# Side-chain replacements in a minibinder against a bacterial N-acetyltransferase

The starting design was a 69-residue helical minibinder, set against a bacterial N-acetyltransferase with its second and third helices facing the target.

Target sequence: MKNAFLVGESIYLRPLEQEDAAQLAAWLNDREVTRTLLVHRPINRAGEERYLEQIAQSENDVNLGIARRDDALIGVTGLSALDTKNRHASFGIFIGDKTQWGKGYGSEATRLMVGYAFDTLNLNKVWLHVIEHNERAIRAYERVGFRREGLLRDHAFVEGRYWAEVVMSLLREDWQRARAG

Starting binder sequence: MTKRERFDAIIEAFREAFNASDGSESSYLRLLTAAVRALLRLGGLGPENEDEAFRRFREIRDEARRRRQ

Predicted starting complex, target first:
Amino acid sequence: MKNAFLVGESIYLRPLEQEDAAQLAAWLNDREVTRTLLVHRPINRAGEERYLEQIAQSENDVNLGIARRDDALIGVTGLSALDTKNRHASFGIFIGDKTQWGKGYGSEATRLMVGYAFDTLNLNKVWLHVIEHNERAIRAYERVGFRREGLLRDHAFVEGRYWAEVVMSLLREDWQRARAG
Amino acid sequence: MTKRERFDAIIEAFREAFNASDGSESSYLRLLTAAVRALLRLGGLGPENEDEAFRRFREIRDEARRRRQ
């Protein structure tokens, strides 16, 4: 493990480094990976390297690479729109390596980030929206304890049609209660 | 102190801390992070013992859960 920030059983979360830029660019040009993201233009390694420099300086975002114990980078997770007054942040994640889908890595990374949000950042709420056709992600969020709280009609234009986005959230109180049992 | 002794001491520190905790998944992951970071800092974790370390962490968790049943 190199520069592990949060450690799970199967994966660990680490800062993204400039050497990750090529892999990130490859994932962000993959249509299957980006179906729930707003990336719709090609991106090269240099564009991703500039992005990584920007997020390294950000005080309102937390961005981490998801790595297996063998150090293979498989995805990215983070918190954005950090609101310290109202104590909430938006959660995001993707597993860019499609061969690693369905193995529980996304759920494990989500639990690590949620724990970090509540226990270290002292947040009260973690929220997200997820495109309605991403049933795998919705079920994984529900297993972590996220609850649906709204629907944004026609919020995403993807592959020639509009989709709703499901709004989901998890409160600190609900997280603590679910983990006490 | 040998590398093996440091490894075992950190595993036992994890056991004590987890057994004193609420036993939740959140506590497990928090203490797991702390233990693994300590092993890495002290040069006590590598490919040769990583699987053993994670096996022992899981065993500690599972043992504690059986005692609470």

All structures and binding effects described here were computed, and none was measured.

Binder helix 2 ran from a helical patch on the target (Leu112, Asp119, Trp175), along the strand containing Leu6 and Val7, to the target's N-terminal Met1. Binder helix 3 lay alongside, meeting target Met1, Val7, Glu9 and Arg69. Each mutant was built from the best design so far, called the reference, and compared with it.

## p.Arg30Asp

The p.Arg30Asp replacement made predicted binding weaker. Binder Arg30, in helix 2, had formed a salt bridge with target Asp119, and the mutant could not be placed reliably on the target. Reversing the charge presumably exchanged an attraction for repulsion between carboxylates. Arg30 stayed.

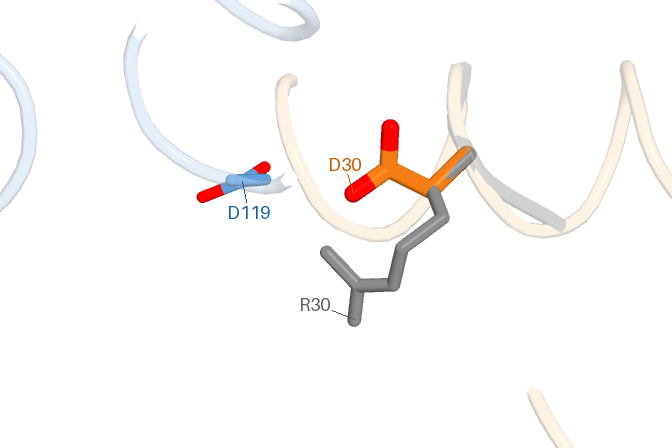
The p.Arg30Asp mutant overlaid on the earlier pose near target Asp119, with the old side chain in gray, the new one in orange and target residues in blue. Dashes in these pictures mark polar contacts in a single prediction; a bond that most other predictions lack is treated as absent in the text.

## p.Phe54Gln

Modelling suggested that p.Phe54Gln likely disfavored complex formation. From helix 3, the binder's Phe54 ring had rested against target Met1, Val7, Glu9 and Arg69. With glutamine, no dependable binding arrangement emerged. A flexible polar amide is probably a poor substitute for a broad nonpolar face here, and the replacement was dropped.

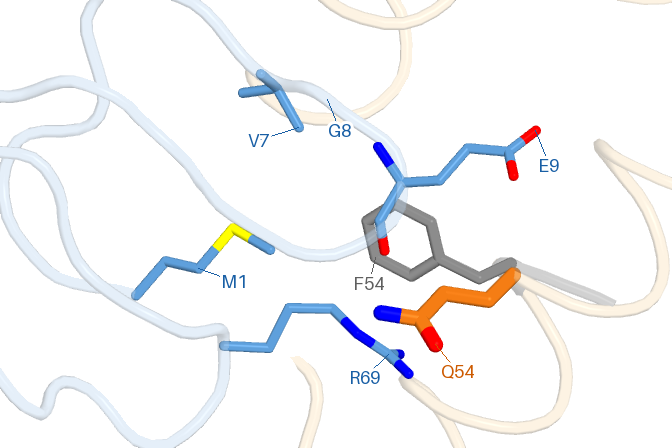
The p.Phe54Gln mutant overlaid on the earlier pose, with target Met1, Val7, Gly8, Glu9 and Arg69.

## p.Asp51Leu

For this binder, p.Asp51Leu was predicted to hinder binding. Binder Asp51, also in helix 3, had made a salt bridge to Arg69 in a target loop. Leucine branches much like aspartate but has no charge to offer, which plausibly explains why the mutant's position became uncertain. Asp51 was retained.

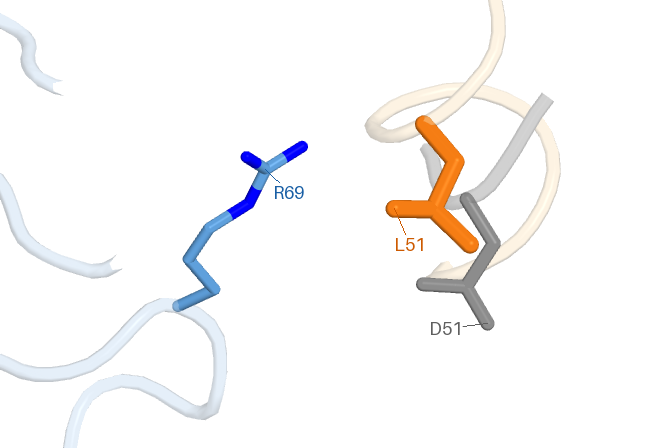
The p.Asp51Leu replacement beside target Arg69.

## p.Phe54Leu

Carrying p.Phe54Leu, the binder was expected to bind worse than the reference. Leucine preserved nonpolar character where binder Phe54 had met target Met1, Val7, Glu9 and Arg69, yet the complex was again poorly defined. Together with the glutamine result, this suggested that the site needed the ring's size or flat shape as well as its hydrophobicity. Phe54 stayed.

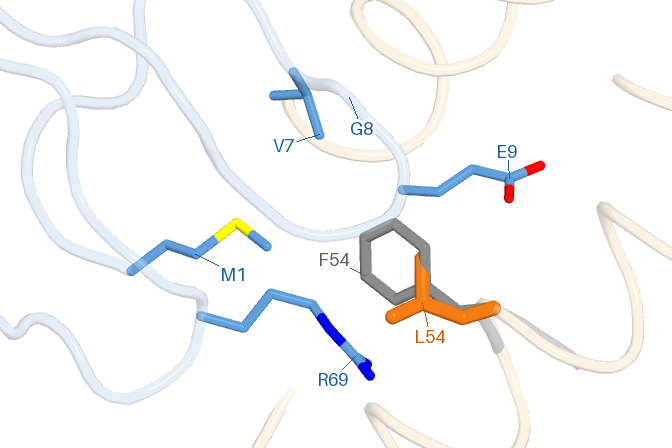
The p.Phe54Leu mutant superimposed on the earlier pose, with target Met1, Val7, Gly8, Glu9 and Arg69.

## p.Glu50Asp

Introducing p.Glu50Asp lowered predicted binding to the target. Binder Glu50 in helix 3 had leaned against target Arg69, whereas the aspartate mutant had no trustworthy pose. Since the charge was unchanged, the loss may reflect the shorter reach of aspartate or its lower preference for helices. Glu50 was kept.

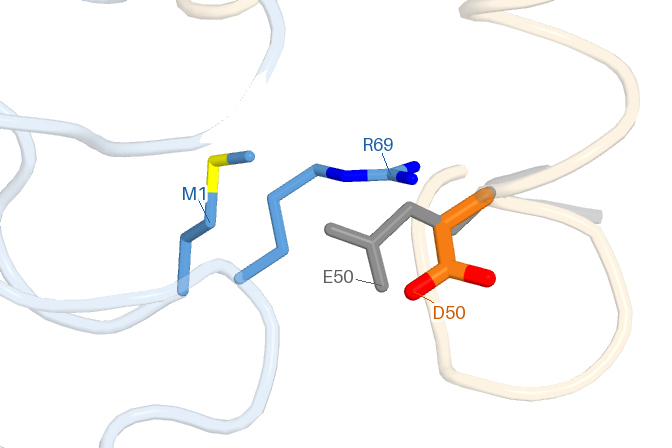
The p.Glu50Asp mutant overlaid on the earlier pose near target Met1 and Arg69.

## p.Glu25Ser

For the p.Glu25Ser mutant, the computed strength of binding shrank. Binder Glu25, at the beginning of helix 2, had only grazed target Arg179, so its contacts hardly explained why the mutant could not be positioned with confidence. Losing a long acidic side chain near an arginine may have contributed. The reference remained the starting design.

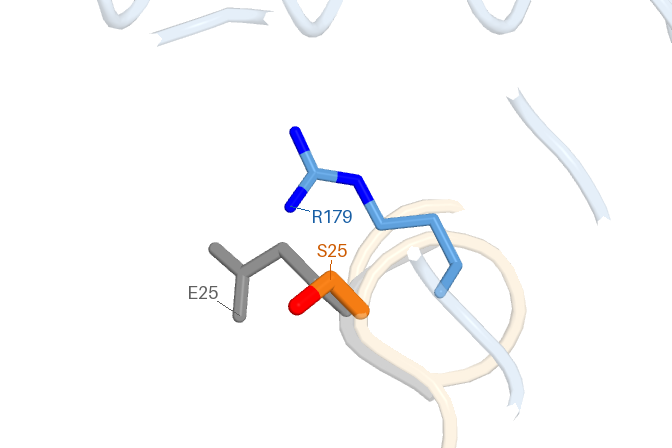
The p.Glu25Ser mutant superimposed on the earlier pose near target Arg179.

## p.Val36Ile

The p.Val36Ile replacement made modelled binding weaker. Binder Val36 in helix 2 had nestled against target Met1 and Val7, and with isoleucine the binding arrangement became unclear. Isoleucine is only one carbon larger, so the space there may already have been filled. Val36 stayed.

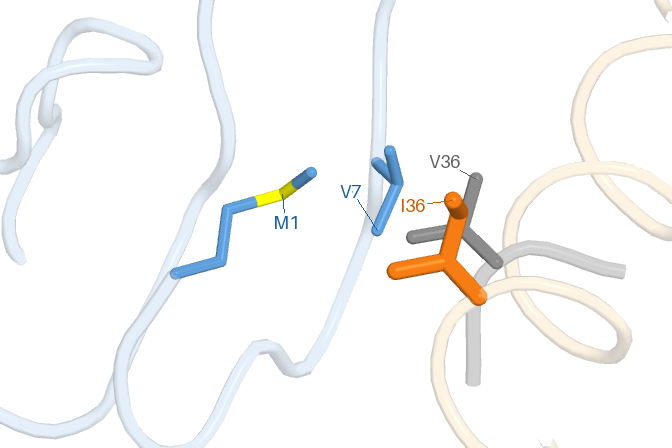
The p.Val36Ile replacement with target Met1 and Val7.

## p.Ser26Trp

In the models, p.Ser26Trp likely favored complex formation. Binder Ser26, early in helix 2, had hydrogen-bonded to target Asp119 and touched Trp175. Tryptophan kept a hydrogen bond to Asp119 while spreading across target Gly115, Tyr116, Asp119, Trp175 and Arg179. Next door, binder Glu25 gained a salt bridge with target Arg111.

A glycine in a helix leaves room on the surface for a large ring, and the indole probably benefited from covering this patch while still supplying a polar partner. This mutant became the reference.

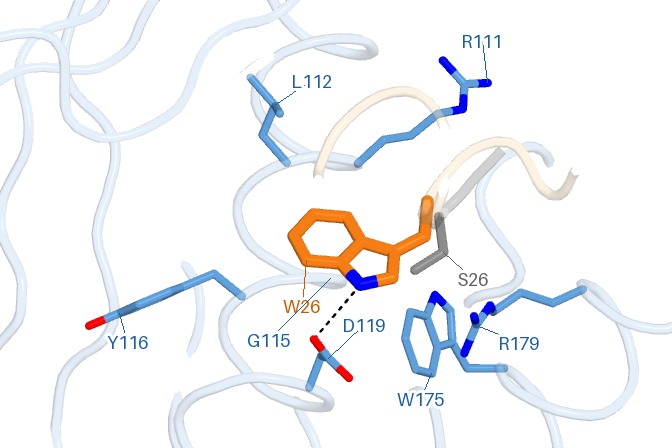
The p.Ser26Trp replacement among target Arg111, Leu112, Gly115, Tyr116, Asp119, Trp175 and Arg179.

## p.Trp26Ala

For this binder, p.Trp26Ala was predicted to hinder binding severely. A methyl group could neither cover the target surface from Gly115 to Arg179 that binder Trp26 had touched nor hydrogen-bond to Asp119, and no credible pose was found. Serine had offered the hydrogen bond, tryptophan the bond plus bulk, and alanine neither, so both features may have mattered. Trp26 was retained.

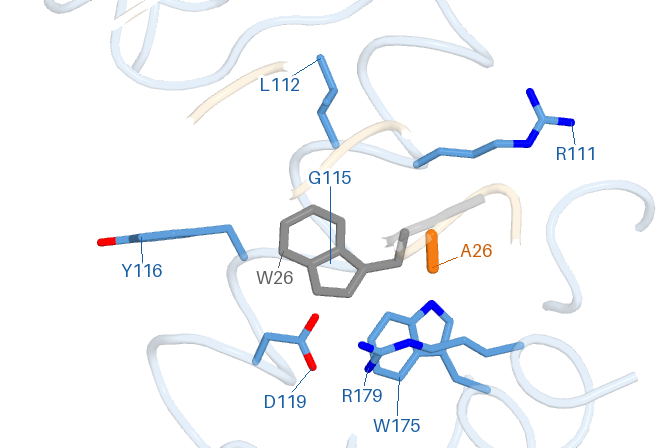
The p.Trp26Ala replacement with target Arg111, Leu112, Gly115, Tyr116, Asp119, Trp175 and Arg179.

## p.Arg30Tyr

Carrying p.Arg30Tyr, the binder was expected to bind about as well as the reference. With Trp26 present, binder Arg30 only brushed target Asp119, and tyrosine did the same. Binder Ser27 gained a hydrogen bond to target Arg179, and binder Arg37 one to the backbone of target Phe5, while Trp26 lost its contacts with Gly115 and Asp119, including the hydrogen bond.

These shifts may have cancelled out. A positive charge seemed dispensable at position 30 in this background, although a negative one had been unfavorable in the starting design. The reference kept Arg30.

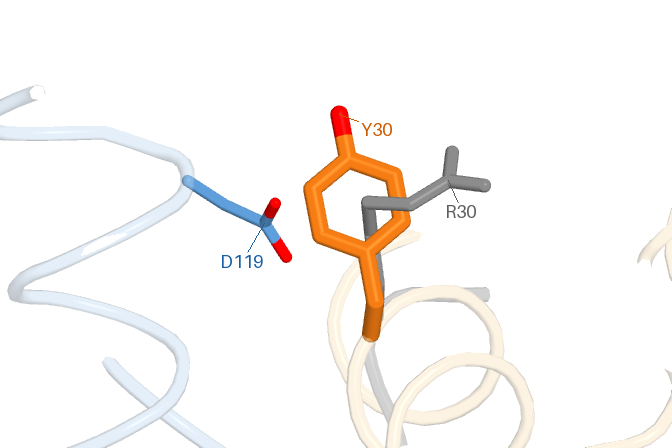
The p.Arg30Tyr replacement beside target Asp119.

## p.Leu29Arg

Introducing p.Leu29Arg sharply lowered predicted binding to the target. Binder Leu29 in helix 2 had sat against target Leu112, and the arginine mutant had no reliable placement. The likely cost was putting a charged group into a nonpolar contact, with target Arg111 also nearby. The replacement was discarded.

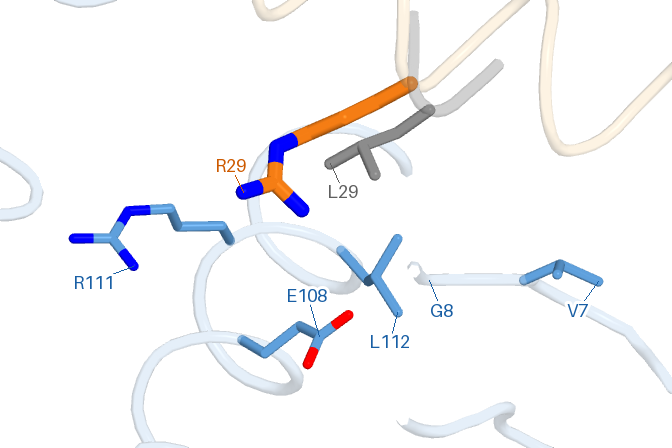
The p.Leu29Arg replacement with target Val7, Gly8, Glu108, Arg111 and Leu112.

## p.Glu25Asp

For the p.Glu25Asp mutant, the computed strength of binding shrank greatly. In this reference, binder Glu25 formed a salt bridge with target Arg111, but with aspartate the complex was left undefined. The shorter side chain may have been unable to reach that arginine. Serine had also fared worse, consistent with a need for glutamate's length, so Glu25 stayed.

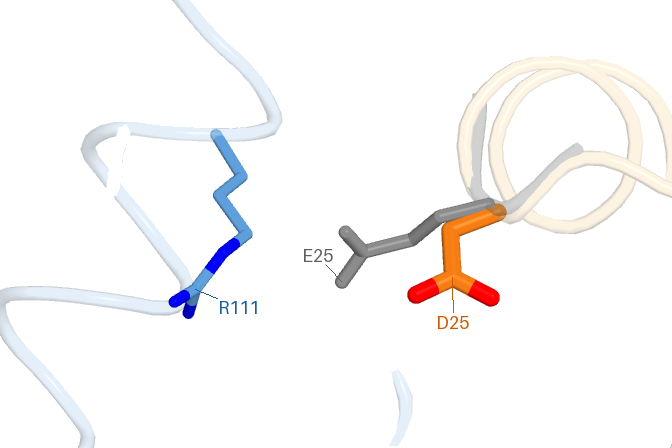
The p.Glu25Asp mutant overlaid on the earlier pose near target Arg111.

## p.Arg58Trp

The p.Arg58Trp replacement made predicted binding much weaker. Binder Arg58 in helix 3 had lain against target Glu9, and the mutant could not be seated convincingly. A rigid, uncharged indole probably suited that acidic loop residue less well than a flexible, positive side chain. Arg58 was kept.

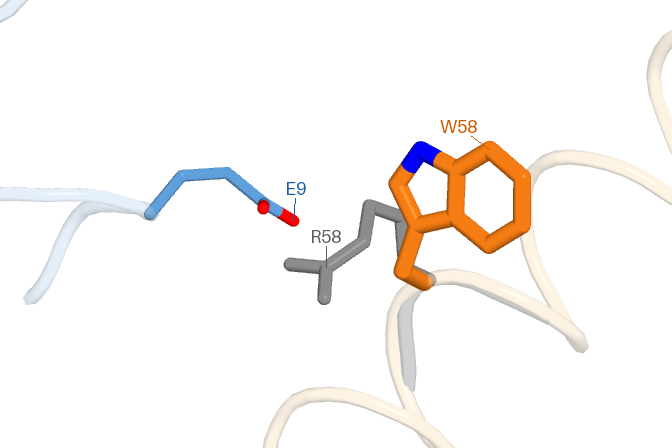
The p.Arg58Trp mutant superimposed on the earlier pose near target Glu9.

## p.Gly44Leu

By computation, p.Gly44Leu likely favored complex formation. Position 44 lay in the binder loop between helices 2 and 3, and neither glycine nor leucine made a persistent contact with the target. Binder Arg37 regained its hydrogen bond to the backbone of target Phe5, but that had also happened with p.Arg30Tyr without a net benefit.

The contacts therefore did not really explain the result. Leucine may have stiffened the loop or helped hold the helices in place. It was carried forward alongside Trp26.

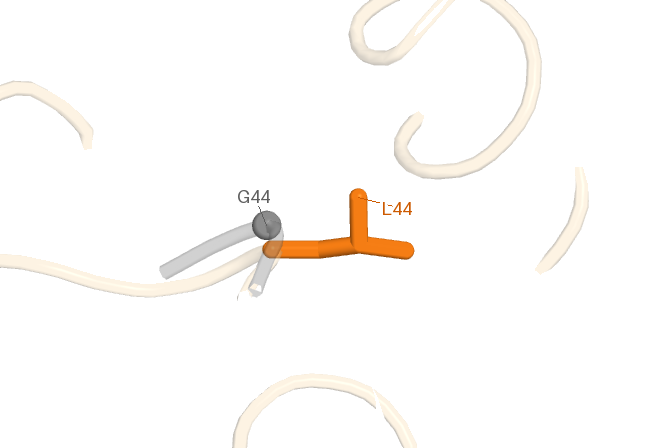
The p.Gly44Leu replacement, with no target residue close enough to be drawn.

## p.Leu29Phe

For this binder, p.Leu29Phe was predicted to help binding substantially. Where binder Leu29 had touched target Leu112, phenylalanine reached both Leu112 and Gly8. Binder Glu25 also settled against target Arg111, while binder Tyr28 lost its packing against target Glu9.

The larger ring apparently filled space between the target's helix and its Gly8 loop. Given the arginine result, the extra bulk seemed useful only when nonpolar. This mutant became the reference.

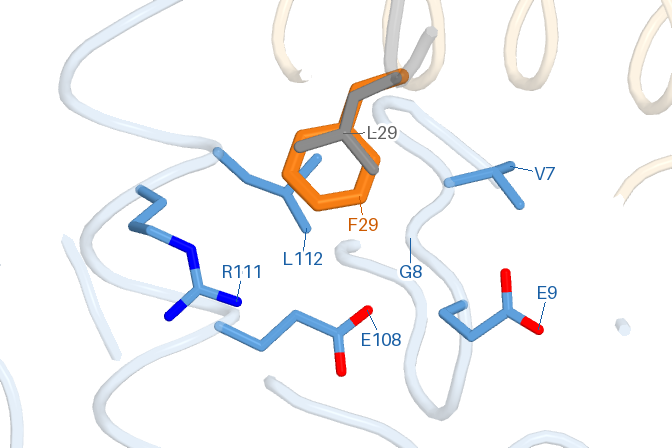
The p.Leu29Phe replacement among target Val7, Gly8, Glu9, Glu108, Arg111 and Leu112.

## p.Leu40Ile

Carrying p.Leu40Ile, the binder was expected to bind worse than the reference. Binder Leu40, late in helix 2, had rested against target Met1, which isoleucine only skimmed. Moving the branch closer to the backbone probably drew nonpolar surface away from the methionine. Leu40 stayed.

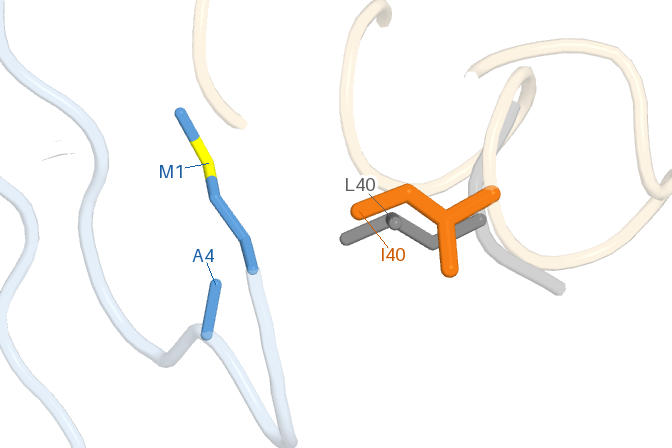
The p.Leu40Ile replacement near target Met1 and Ala4.

## The final design and what the target wants

The best design overall was p.Ser26Trp/p.Leu29Phe/p.Gly44Leu. Its predicted binding was far better than that of the starting design, and its interface was modelled with confidence.

Final binder sequence: MTKRERFDAIIEAFREAFNASDGSEWSYFRLLTAAVRALLRLGLLGPENEDEAFRRFREIRDEARRRRQ

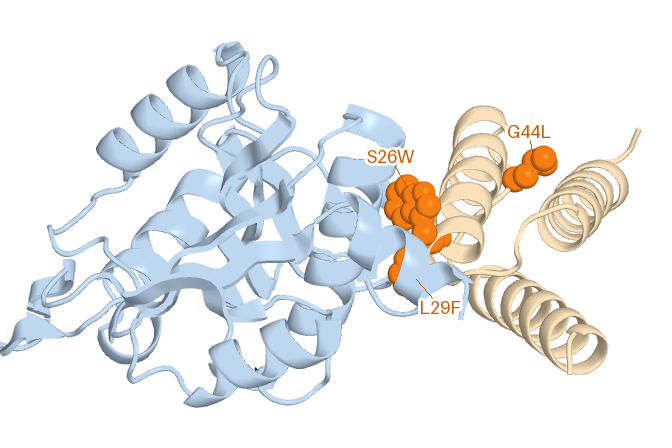
The final complex, with the target in pale blue, the binder in pale orange and the side chains that differ from the start as orange spheres.

The predictions favored large aromatic side chains early in binder helix 2: tryptophan at 26, covering the target patch around Gly115 and Trp175 and hydrogen-bonding to Asp119, and phenylalanine at 29, spanning Gly8 and Leu112. Around target Met1 and Val7, they favored the existing shapes of binder Val36, Leu40 and Phe54. Binder Thr33 and Arg37 supplied hydrogen bonds to the target backbone, though neither was varied. Away from the interface, leucine was preferred to glycine at binder position 44.

Complementary charges surrounded this core: binder Glu25 faced target Arg111, Asp22 faced Arg179, Glu50 and Asp51 faced Arg69, and Arg58 and Arg61 faced Glu9. Of these, Asp22 and Arg61 were untested.

On the binder, the predictions argued against alanine at 26, a positive charge at 29, an acid at 30, shorter side chains at 25 or 50, and loss of the charge at 51 or 58. They also disfavored seemingly conservative swaps, namely isoleucine at 36 or 40 and leucine at 54.